# Shaping an antibody Fv against a bacterial iron-only hydrogenase system regulator

Our target is a bacterial iron-only hydrogenase system regulator: MDLRIAIVGIIVEDIKVSDKVNEVLHEYSQYIEGRMGLPKVDENVNVISIVMKAPQDEISAMTGKIGMIENVNCKAVYSRA

Our starting Fv, numbered sequentially along each chain, is: VH: QVQLVQSGAEVKKPGSSVKVSCKASGGSISYLVISWVRQAPGQGLEWMGWILHALYDKNYAQKFQGRVIITADESSNTAYMELNSLKSEDTAVYYCAKELGGSGYGVVEEDPGGLDIWGQGTMVTVSS VL: DIVLTQTPLSLPVSLGDQASISCRSSQSLLLSYGSRHLHWYLQKPGQSPKLLIYKVSNRFSGVPDRFSGSGSGTDFTLKISRVEAEDLGVYFCSQSIVGGPITFGAGTKLELK

This is the structural model for those sequences.
């Protein structure tokens, strides 16, 4: 499979679920090139941006797992290549 | 410009616990990835775990899982490493260190480039 | 977990010699799609470790150009083109990854003959 570059945006709207989000990120750590975070954008809201380089299936799997967590929104933006 | 200053040396008995502190200056410890690394006398470096407090993220080395607790207190700008059920083989210098890339200013930035700033080390001696 | 094996464990040298230290990982650190990175540290007696080389070949600020790192996959090398007295100590390789564990090699002691 060809590698894709993606920016994955994660909005954690309840900091109580941070452990669940982080657990998934740990599972996919081999594909993560970098992480940026802006904590406390609102009282209980953290924003996380992940740069990934991985097969598309793996990016989709990670975003799907994170997006199914209650109070978490997760979307990927892919490079055009 | 980040600096890490650790608590002083400790002497402990087997079966007890130790809690080593690591106070940051020149940046907020919450936005840094802080690792704890130990070194037994005459031995190499052994990673124990890290904390990224602003994102509520932690990771512990498998060897220390269940015995180590790494925390941070934003108000005192201090990270802590607690090691429970001490044995004589836990005698070591304990270091805190930050990952390269993090400035400690306003945002979390992770681009792992090794540990660039180290505390001075804390000697923990476990003896009966 | 990744295991890093350093060779030699002890490297006796004369000042002015070229020195070469090897670090081999138990799994490939594929740079083309992996985010696992290999670093080198020097620890002098009584001091905290200091970062020398990060991400295989990048010299950290203030590190002399006689130090160079190279390698890929499973095999990595630190070279010192001309050893000086200030270079003596124990060298560690290490790997790191975003959100994952850090590991260290056992160390290589660079010492005078």
């Amino acid at each position: 499979m060809d590698l894709r570059i993606a920016i994955v945006g994660i909005i954690v709207e309840d900091i109580k679920v941070s452990d669940k989000v982080n657990e998934v990120l740990h599972e996919y750590s081999q594909y993560i090139e970098g992480r940026m975070g802006l904590p406390k954008v609102d009282e209980n809201v953290n924003v996380i941006s992940i740069v990934m380089k991985a097969p598309q299936d793996e990016i989709s799997a990670m975003t799907g797992k994170i997006g199914m967590i209650e109070n978490v929104n997760c979307k990927a933006v892919y490079s055009r290549a | 410009q980040v600096q890490l200053v650790q608590s002083g040396a400790e002497v402990k008995k087997p079966g007890s616990s130790v809690k080593v502190s690591c106070k940051a200056s020149g940046g907020s410890i919450s936005y840094l990835v802080i690792s704890w690394v130990r070194q037994a006398p005459g031995q190499g470096l052994e990673w124990m775990g890290w904390i990224l407090h602003a994102l509520y993220d932690k990771n512990y080395a498998q060897k220390f899982q269940g015995r180590v607790i790494i925390t941070a207190d934003e108000s005192s700008n201090t990270a802590y490493m607690e090691l429970n059920s001490l044995k004589s083989e836990d005698t070591a210098v304990y270091y805190c260190a930050k990952e390269l890339g993090g400035s400690g200013y306003g945002v979390v930035e992770e681009d792992p480039g090794g540990l660039d700033i180290w505390g001075q080390g804390t000697m923990v001696t476990v003896s009966s | 977990d990744i295991v890093l094996t350093q060779t030699p464990l002890s490297l006796p040298v004369s000042l002015g010699d070229q020195a070469s230290i090897s670090c081999r990982s138990s799994q490939s650190l594929l740079l083309s799609y992996g985010s696992r990175h290999l670093h080198w540290y020097l620890q002098k007696p009584g001091q905290s470790p200091k970062l020398l080389i990060y991400k295989v070949s990048n010299r950290f600020s203030g590190v002399p150009d006689r130090f160079s790192g190279s390698g890929s996959g499973t095999d990595f090398t630190l070279k010192i083109s001309r050893v000086e007295a200030e270079d003596l100590g124990v060298y560690f390789c290490s790997q790191s990854i975003v959100g994952g564990p850090i590991t260290f090699g056992a160390g290589t002691k660079l010492e005078l003959k």

All structures and binding effects here are model predictions, so experiments might show something different.

## The light-chain loops

Round 1 is VL p.Ile97Gln, and predicted affinity improves. In CDR-L3, isoleucine rests against the target's helical Ser29 and Gln30. Glutamine trades that packing for a hydrogen bond to Ser29, suggesting that this polar patch prefers a polar partner. This variant becomes the parent sequence, the best design so far, on which we build.

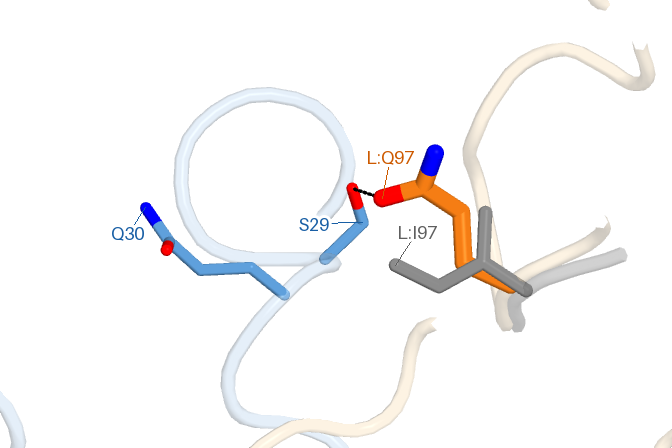
Here is VL p.Ile97Gln, with the old side chain gray, the new one orange, and target Ser29 and Gln30 blue. In every panel, a dashed line is a polar contact in that particular model; the text goes by what most predictions agree on, which may be fewer bonds.

In round 2, VL p.Gly34Val + VL p.Val98Leu, modelled binding is weaker than in the parent sequence. Leucine keeps valine's contacts with target Ile32 and Gly34 and reaches Arg35. VL Val34 only grazes the target, while VL Ser35 loses its hydrogen bond to the backbone of target Gln30. Extra bulk at either site may be responsible.

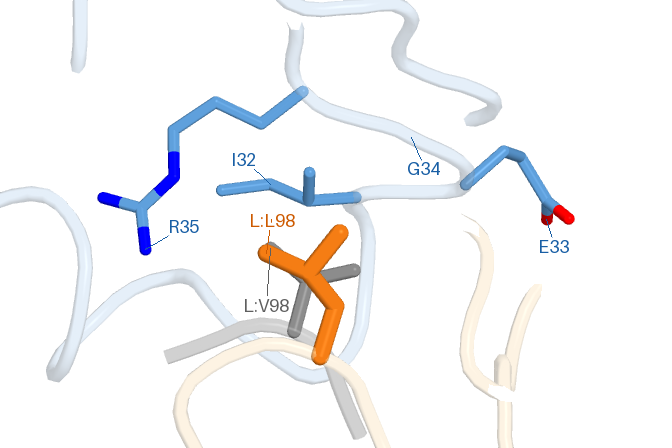
We see VL p.Val98Leu beside target Ile32, Glu33, Gly34 and Arg35.

## CDR-H2 and CDR-L3

Round 3, VH p.Tyr56Pro, is predicted to perform far worse than the parent sequence. This CDR-H2 tyrosine lies against target Ile15 and Ser18, and its backbone hydrogen-bonds to Asn22. Proline removes the aromatic ring and the backbone NH, and may distort the loop. The variant cannot be placed reliably, so that remains an inference.

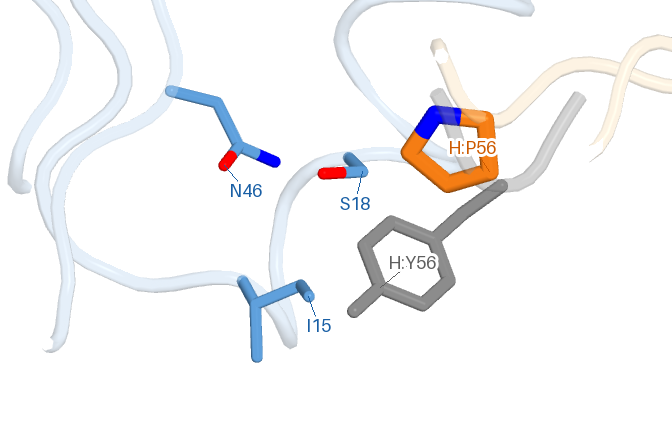
VH p.Tyr56Pro appears with target Ile15, Ser18 and Asn46.

For round 4, VH p.Leu55Phe + VL p.Gly99Ile, computed affinity improves greatly. Leucine contacts target Gly37 and Ile48; phenylalanine also covers Arg35, Met36, Pro39 and Asn46, keeping the backbone bond to Asn22. In CDR-L3, where glycine hardly reaches the target, isoleucine settles against Leu25, His26, Ser29, Ile32 and Arg35.

Elsewhere, VH Ala54 gains a backbone bond to target Asn46 and VH Val107 meets target Leu38, though VL Ser35 loses its bond to target Gln30. Both swaps plausibly fill unused space with hydrophobic surface, but we cannot divide the credit. Both enter the parent sequence.

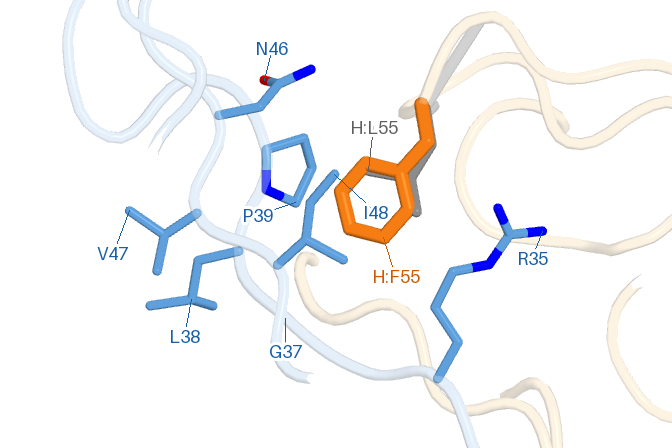
This is VH p.Leu55Phe among target Arg35, Gly37, Pro39, Asn46 and Ile48.

## CDR-L1, CDR-H3 and the target's strand

In round 5, VL p.Gly34Leu + VL p.Ser35Thr, predicted binding is about as strong as in the parent sequence. Leucine gives up glycine's backbone bond to target Glu33 and finds no lasting partner. Threonine bonds to the target backbone at Gln30 instead of Ile32, and touches Tyr31, Ile32 and Glu33. Gains and losses may cancel, and neither swap is kept.

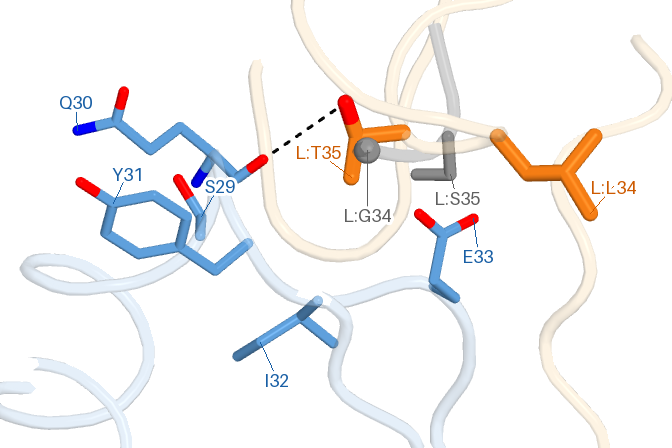
VL p.Gly34Leu + VL p.Ser35Thr is shown with target Ser29 through Glu33.

Round 6, VH p.Glu109Phe + VH p.Glu110Ala + VL p.Ile102Val, is modelled on par with the parent sequence, which stays. In CDR-H3, phenylalanine leans on target Met36, which glutamate only skims. Alanine loses the salt bridge to target Arg35 but preserves the bond between their backbones. VL position 102 makes no stable contact either way. New packing, including VH Val108 against target Pro39, may offset the lost charge pair.

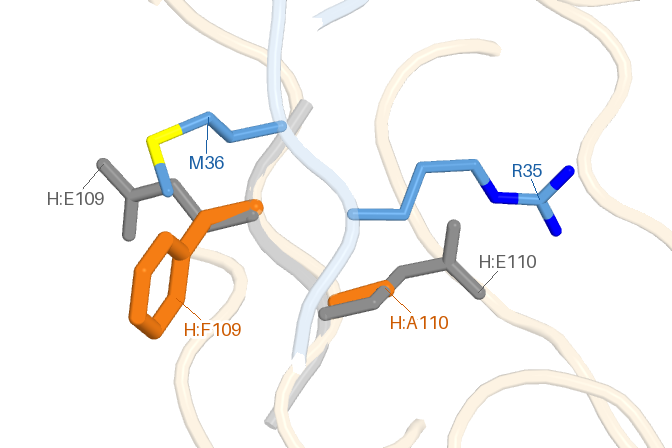
Here VH p.Glu109Phe + VH p.Glu110Ala appears beside target Arg35 and Met36.

For round 7, VH p.Gly106Tyr + VL p.Gly34Val, expected affinity declines sharply. Neither new side chain does more than brush the target, and VL position 34 loses its backbone bond to target Glu33. Now follow CDR-H3: its backbone bonds to target Gly37 and Arg35 pass from VH Val108 and Glu110 to VH Val107 and Glu109. The pairing slips by one residue, perhaps because the loop needs glycine's flexibility, although neither swap is isolated.

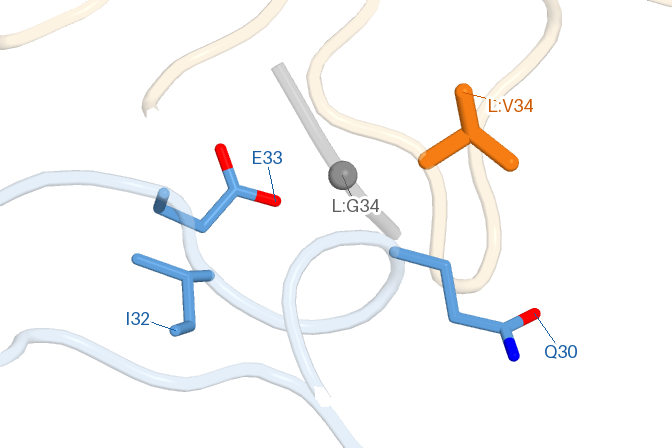
We see VL p.Gly34Val with target Gln30, Ile32 and Glu33.

In round 8, VH p.Glu110Ala alone, computed binding is weaker than in the parent sequence. The backbone bond and packing with target Arg35 survive, but the salt bridge goes. So the charge appears useful, and the accompanying swaps in round 6 probably compensate for its loss.

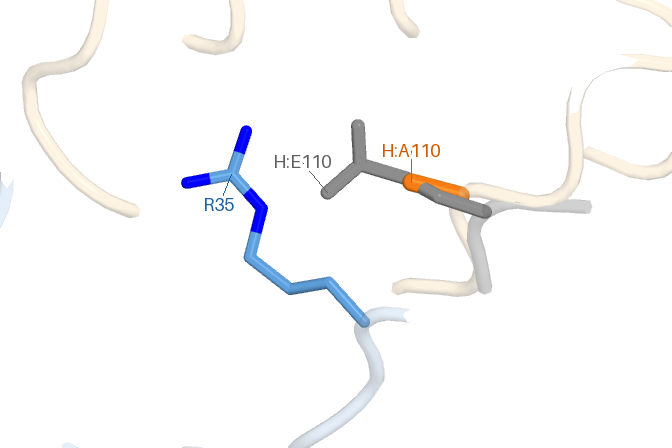
This is VH p.Glu110Ala next to target Arg35.

## CDR-H2 and CDR-H1

Round 9, VH p.Asp57Thr + VH p.Asn59Ser, is predicted to fare far worse than the parent sequence. Aspartate touches target Asn22, hydrogen-bonds to His26 and forms a salt bridge with Arg35, while asparagine also rests on His26. No dependable pose emerges for the variant. Losing that polar network is a reasonable explanation, since neither replacement carries a charge.

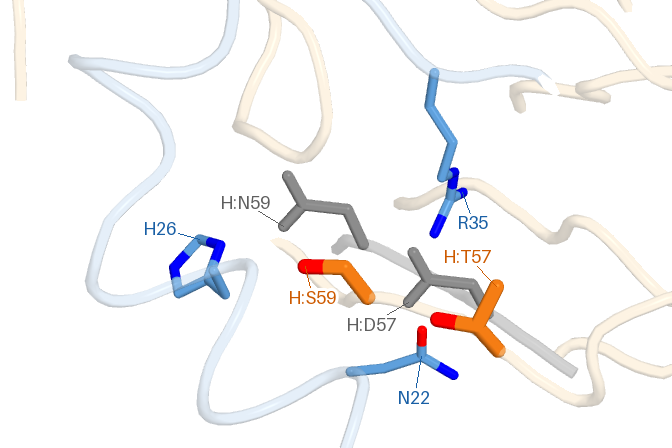
VH p.Asp57Thr + VH p.Asn59Ser appears with target Asn22, His26 and Arg35.

For round 10, VH p.Phe55Arg + VH p.Asp57Trp + VL p.Ser35Tyr, modelled affinity falls steeply. We put a positive charge where phenylalanine meets target Arg35, remove an acidic partner of that same arginine, and enlarge a serine bonded to target Ile32's backbone. Repulsion or crowding could follow, but the complex is too uncertain to show new contacts.

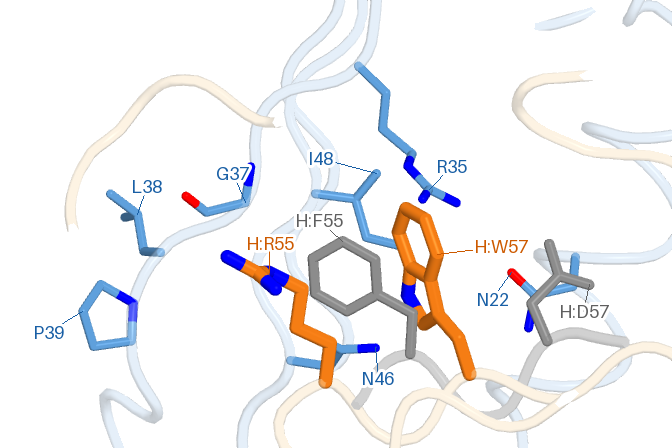
Here is VH p.Phe55Arg + VH p.Asp57Trp with target residues including Asn22, Arg35 and Ile48.

In round 11, VH p.Tyr31Met, the predicted bond with the target is about as strong as before. Both side chains reach from CDR-H1 to target Pro39, suggesting that this contact needs nonpolar surface but no aromatic ring. The parent sequence keeps tyrosine.

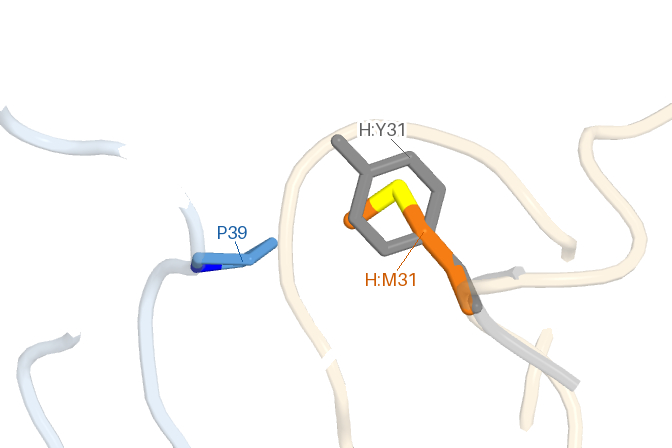
We see VH p.Tyr31Met beside target Pro39.

## Across the light- and heavy-chain contacts

Round 12, VL p.Tyr33Pro + VL p.Ser35Ala, performs on par with the parent sequence in the predictions. Tyrosine spans target Leu3, Gln30, Tyr31 and Lys53, whereas proline retains only Tyr31. Alanine still touches target Glu33 but loses serine's bond to Ile32. These lost CDR-L1 contacts seem dispensable, though neither swap is carried forward.

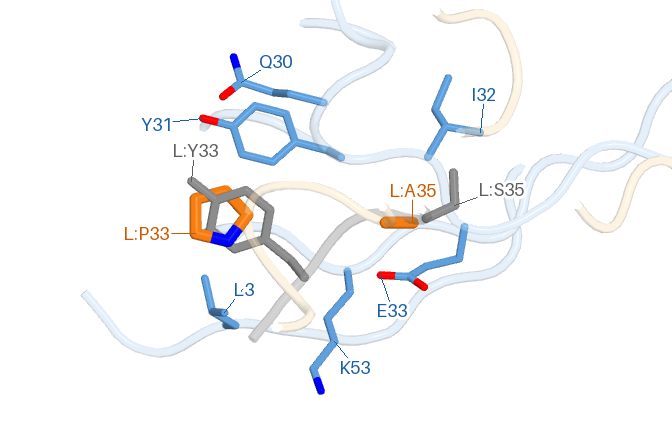
VL p.Tyr33Pro + VL p.Ser35Ala is shown with target Leu3, Gln30 through Glu33, and Lys53.

For round 13, VH p.Phe55Thr + VL p.Tyr33Asp + VL p.Gly34Asn, computed affinity declines sharply. Threonine adds a hydrogen bond to target Arg35, but its packing shrinks to Arg35 and Ile48. Both new VL residues largely disengage, and VH Glu74 loses a salt bridge to target Lys40. Given CDR-L1's earlier tolerance, the missing phenyl ring is the likelier cause, though unproven.

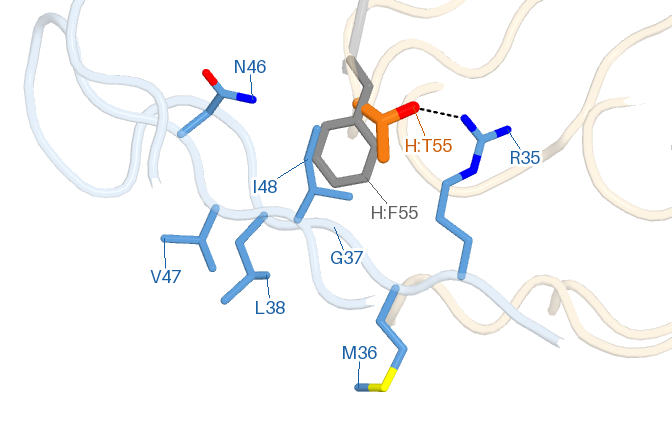
This is VH p.Phe55Thr with target Arg35 through Leu38 and Asn46 through Ile48.

In round 14, VH p.Tyr56Phe + VH p.Gly106Ile + VH p.Val107Thr, expected binding is far weaker than in the parent sequence. Phenylalanine preserves tyrosine's contacts. In CDR-H3, however, isoleucine merely skims target Gly37, threonine loses valine's packing against target Leu38, and VH Val108 loses its backbone bond to target Gly37. That points toward a disturbed CDR-H3, as in round 7.

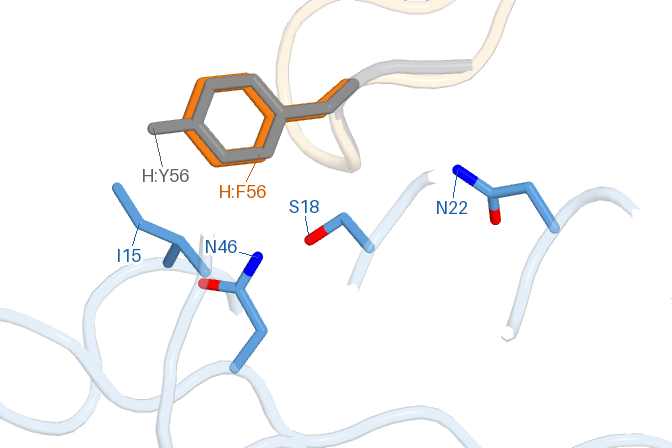
VH p.Tyr56Phe appears beside target Ile15, Ser18, Asn22 and Asn46.

Round 15, VH p.Ala54Ile + VH p.Phe55Leu + VH p.Asp57Gly, is predicted to perform far worse than the parent sequence. We enlarge the alanine against target Pro39, shrink the neighbouring aromatic residue and remove a salt-bridge partner of target Arg35. No trustworthy pose results. Our starting design docks with leucine at VH position 55, so suspicion falls more on the other swaps.

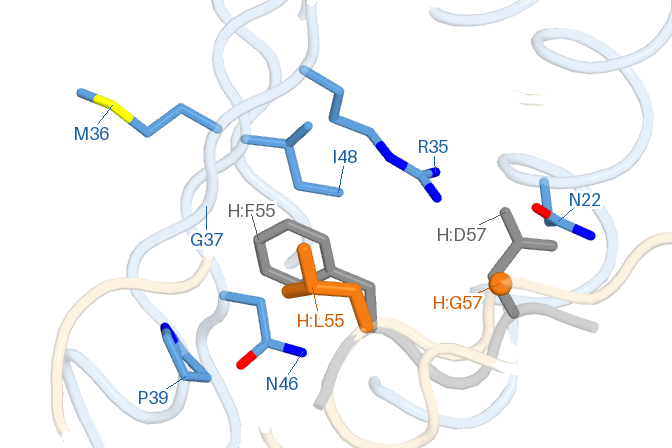
Here is VH p.Phe55Leu + VH p.Asp57Gly with target residues including Asn22, Arg35, Pro39 and Ile48.

For round 16, VH p.Glu109Phe + VH p.Pro112Asn + VL p.Pro101Ser, modelled affinity improves, and all three swaps are kept. Here phenylalanine, like glutamate, only grazes target Arg35 and Met36. The other sites, in CDR-H3 and CDR-L3, have no persistent target contact before or after. VL Ser35 regains its bond to target Gln30 and VL Val98 meets target Glu33, while CDR-L1 releases target Lys53. These contacts do not clearly explain the gain.

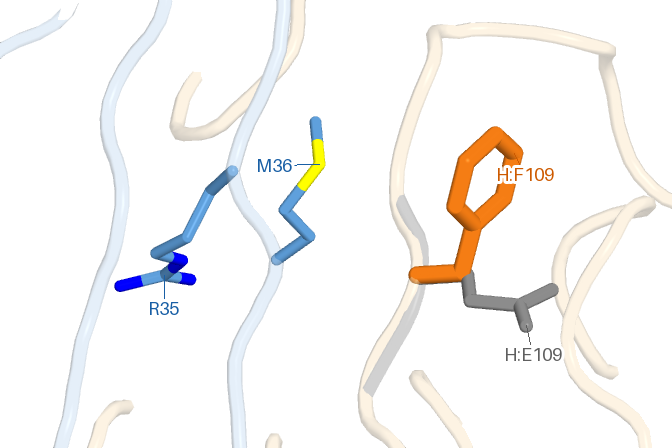
We see VH p.Glu109Phe with target Arg35 and Met36.

## The whole interface

Our best design combines rounds 1, 4 and 16, and is predicted to bind far better than the start, with a confidently modelled interface: VH: QVQLVQSGAEVKKPGSSVKVSCKASGGSISYLVISWVRQAPGQGLEWMGWILHAFYDKNYAQKFQGRVIITADESSNTAYMELNSLKSEDTAVYYCAKELGGSGYGVVFEDNGGLDIWGQGTMVTVSS VL: DIVLTQTPLSLPVSLGDQASISCRSSQSLLLSYGSRHLHWYLQKPGQSPKLLIYKVSNRFSGVPDRFSGSGSGTDFTLKISRVEAEDLGVYFCSQSQVIGSITFGAGTKLELK

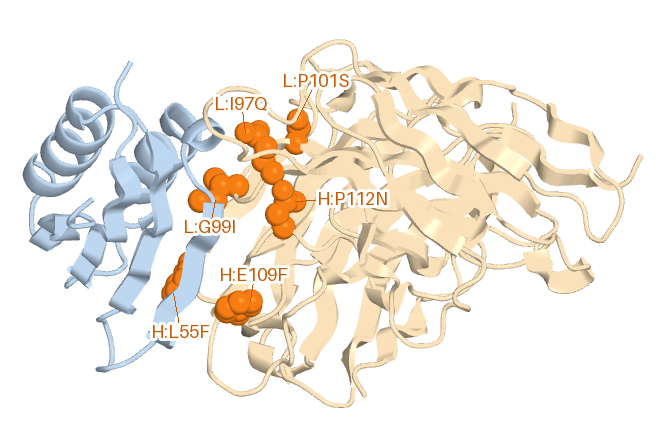
The whole final complex shows the target in pale blue, the binder in pale orange, and side chains that differ from the start as orange spheres.

So what does this target want? The predictions favor an aromatic residue at VH 55, over the target's strands, together with a branched hydrophobic residue at VL 99, against its helix. They favor a hydrogen-bonding glutamine at VL 97 for target Ser29, and acidic VH Asp57 and Glu110 around target Arg35, although only the glutamate is tested alone.

They also favor preserving the backbone bonds from CDR-H2 to target Asn22 and Asn46, and from VH Val108 and Glu110 to target Gly37 and Arg35. VH 31 and parts of CDR-L1 appear more forgiving.

They argue against proline at VH 56 and, on the evidence of combined swaps, against a polar or charged residue at VH 55, losing VH Asp57, or putting bulk in place of VH Gly106.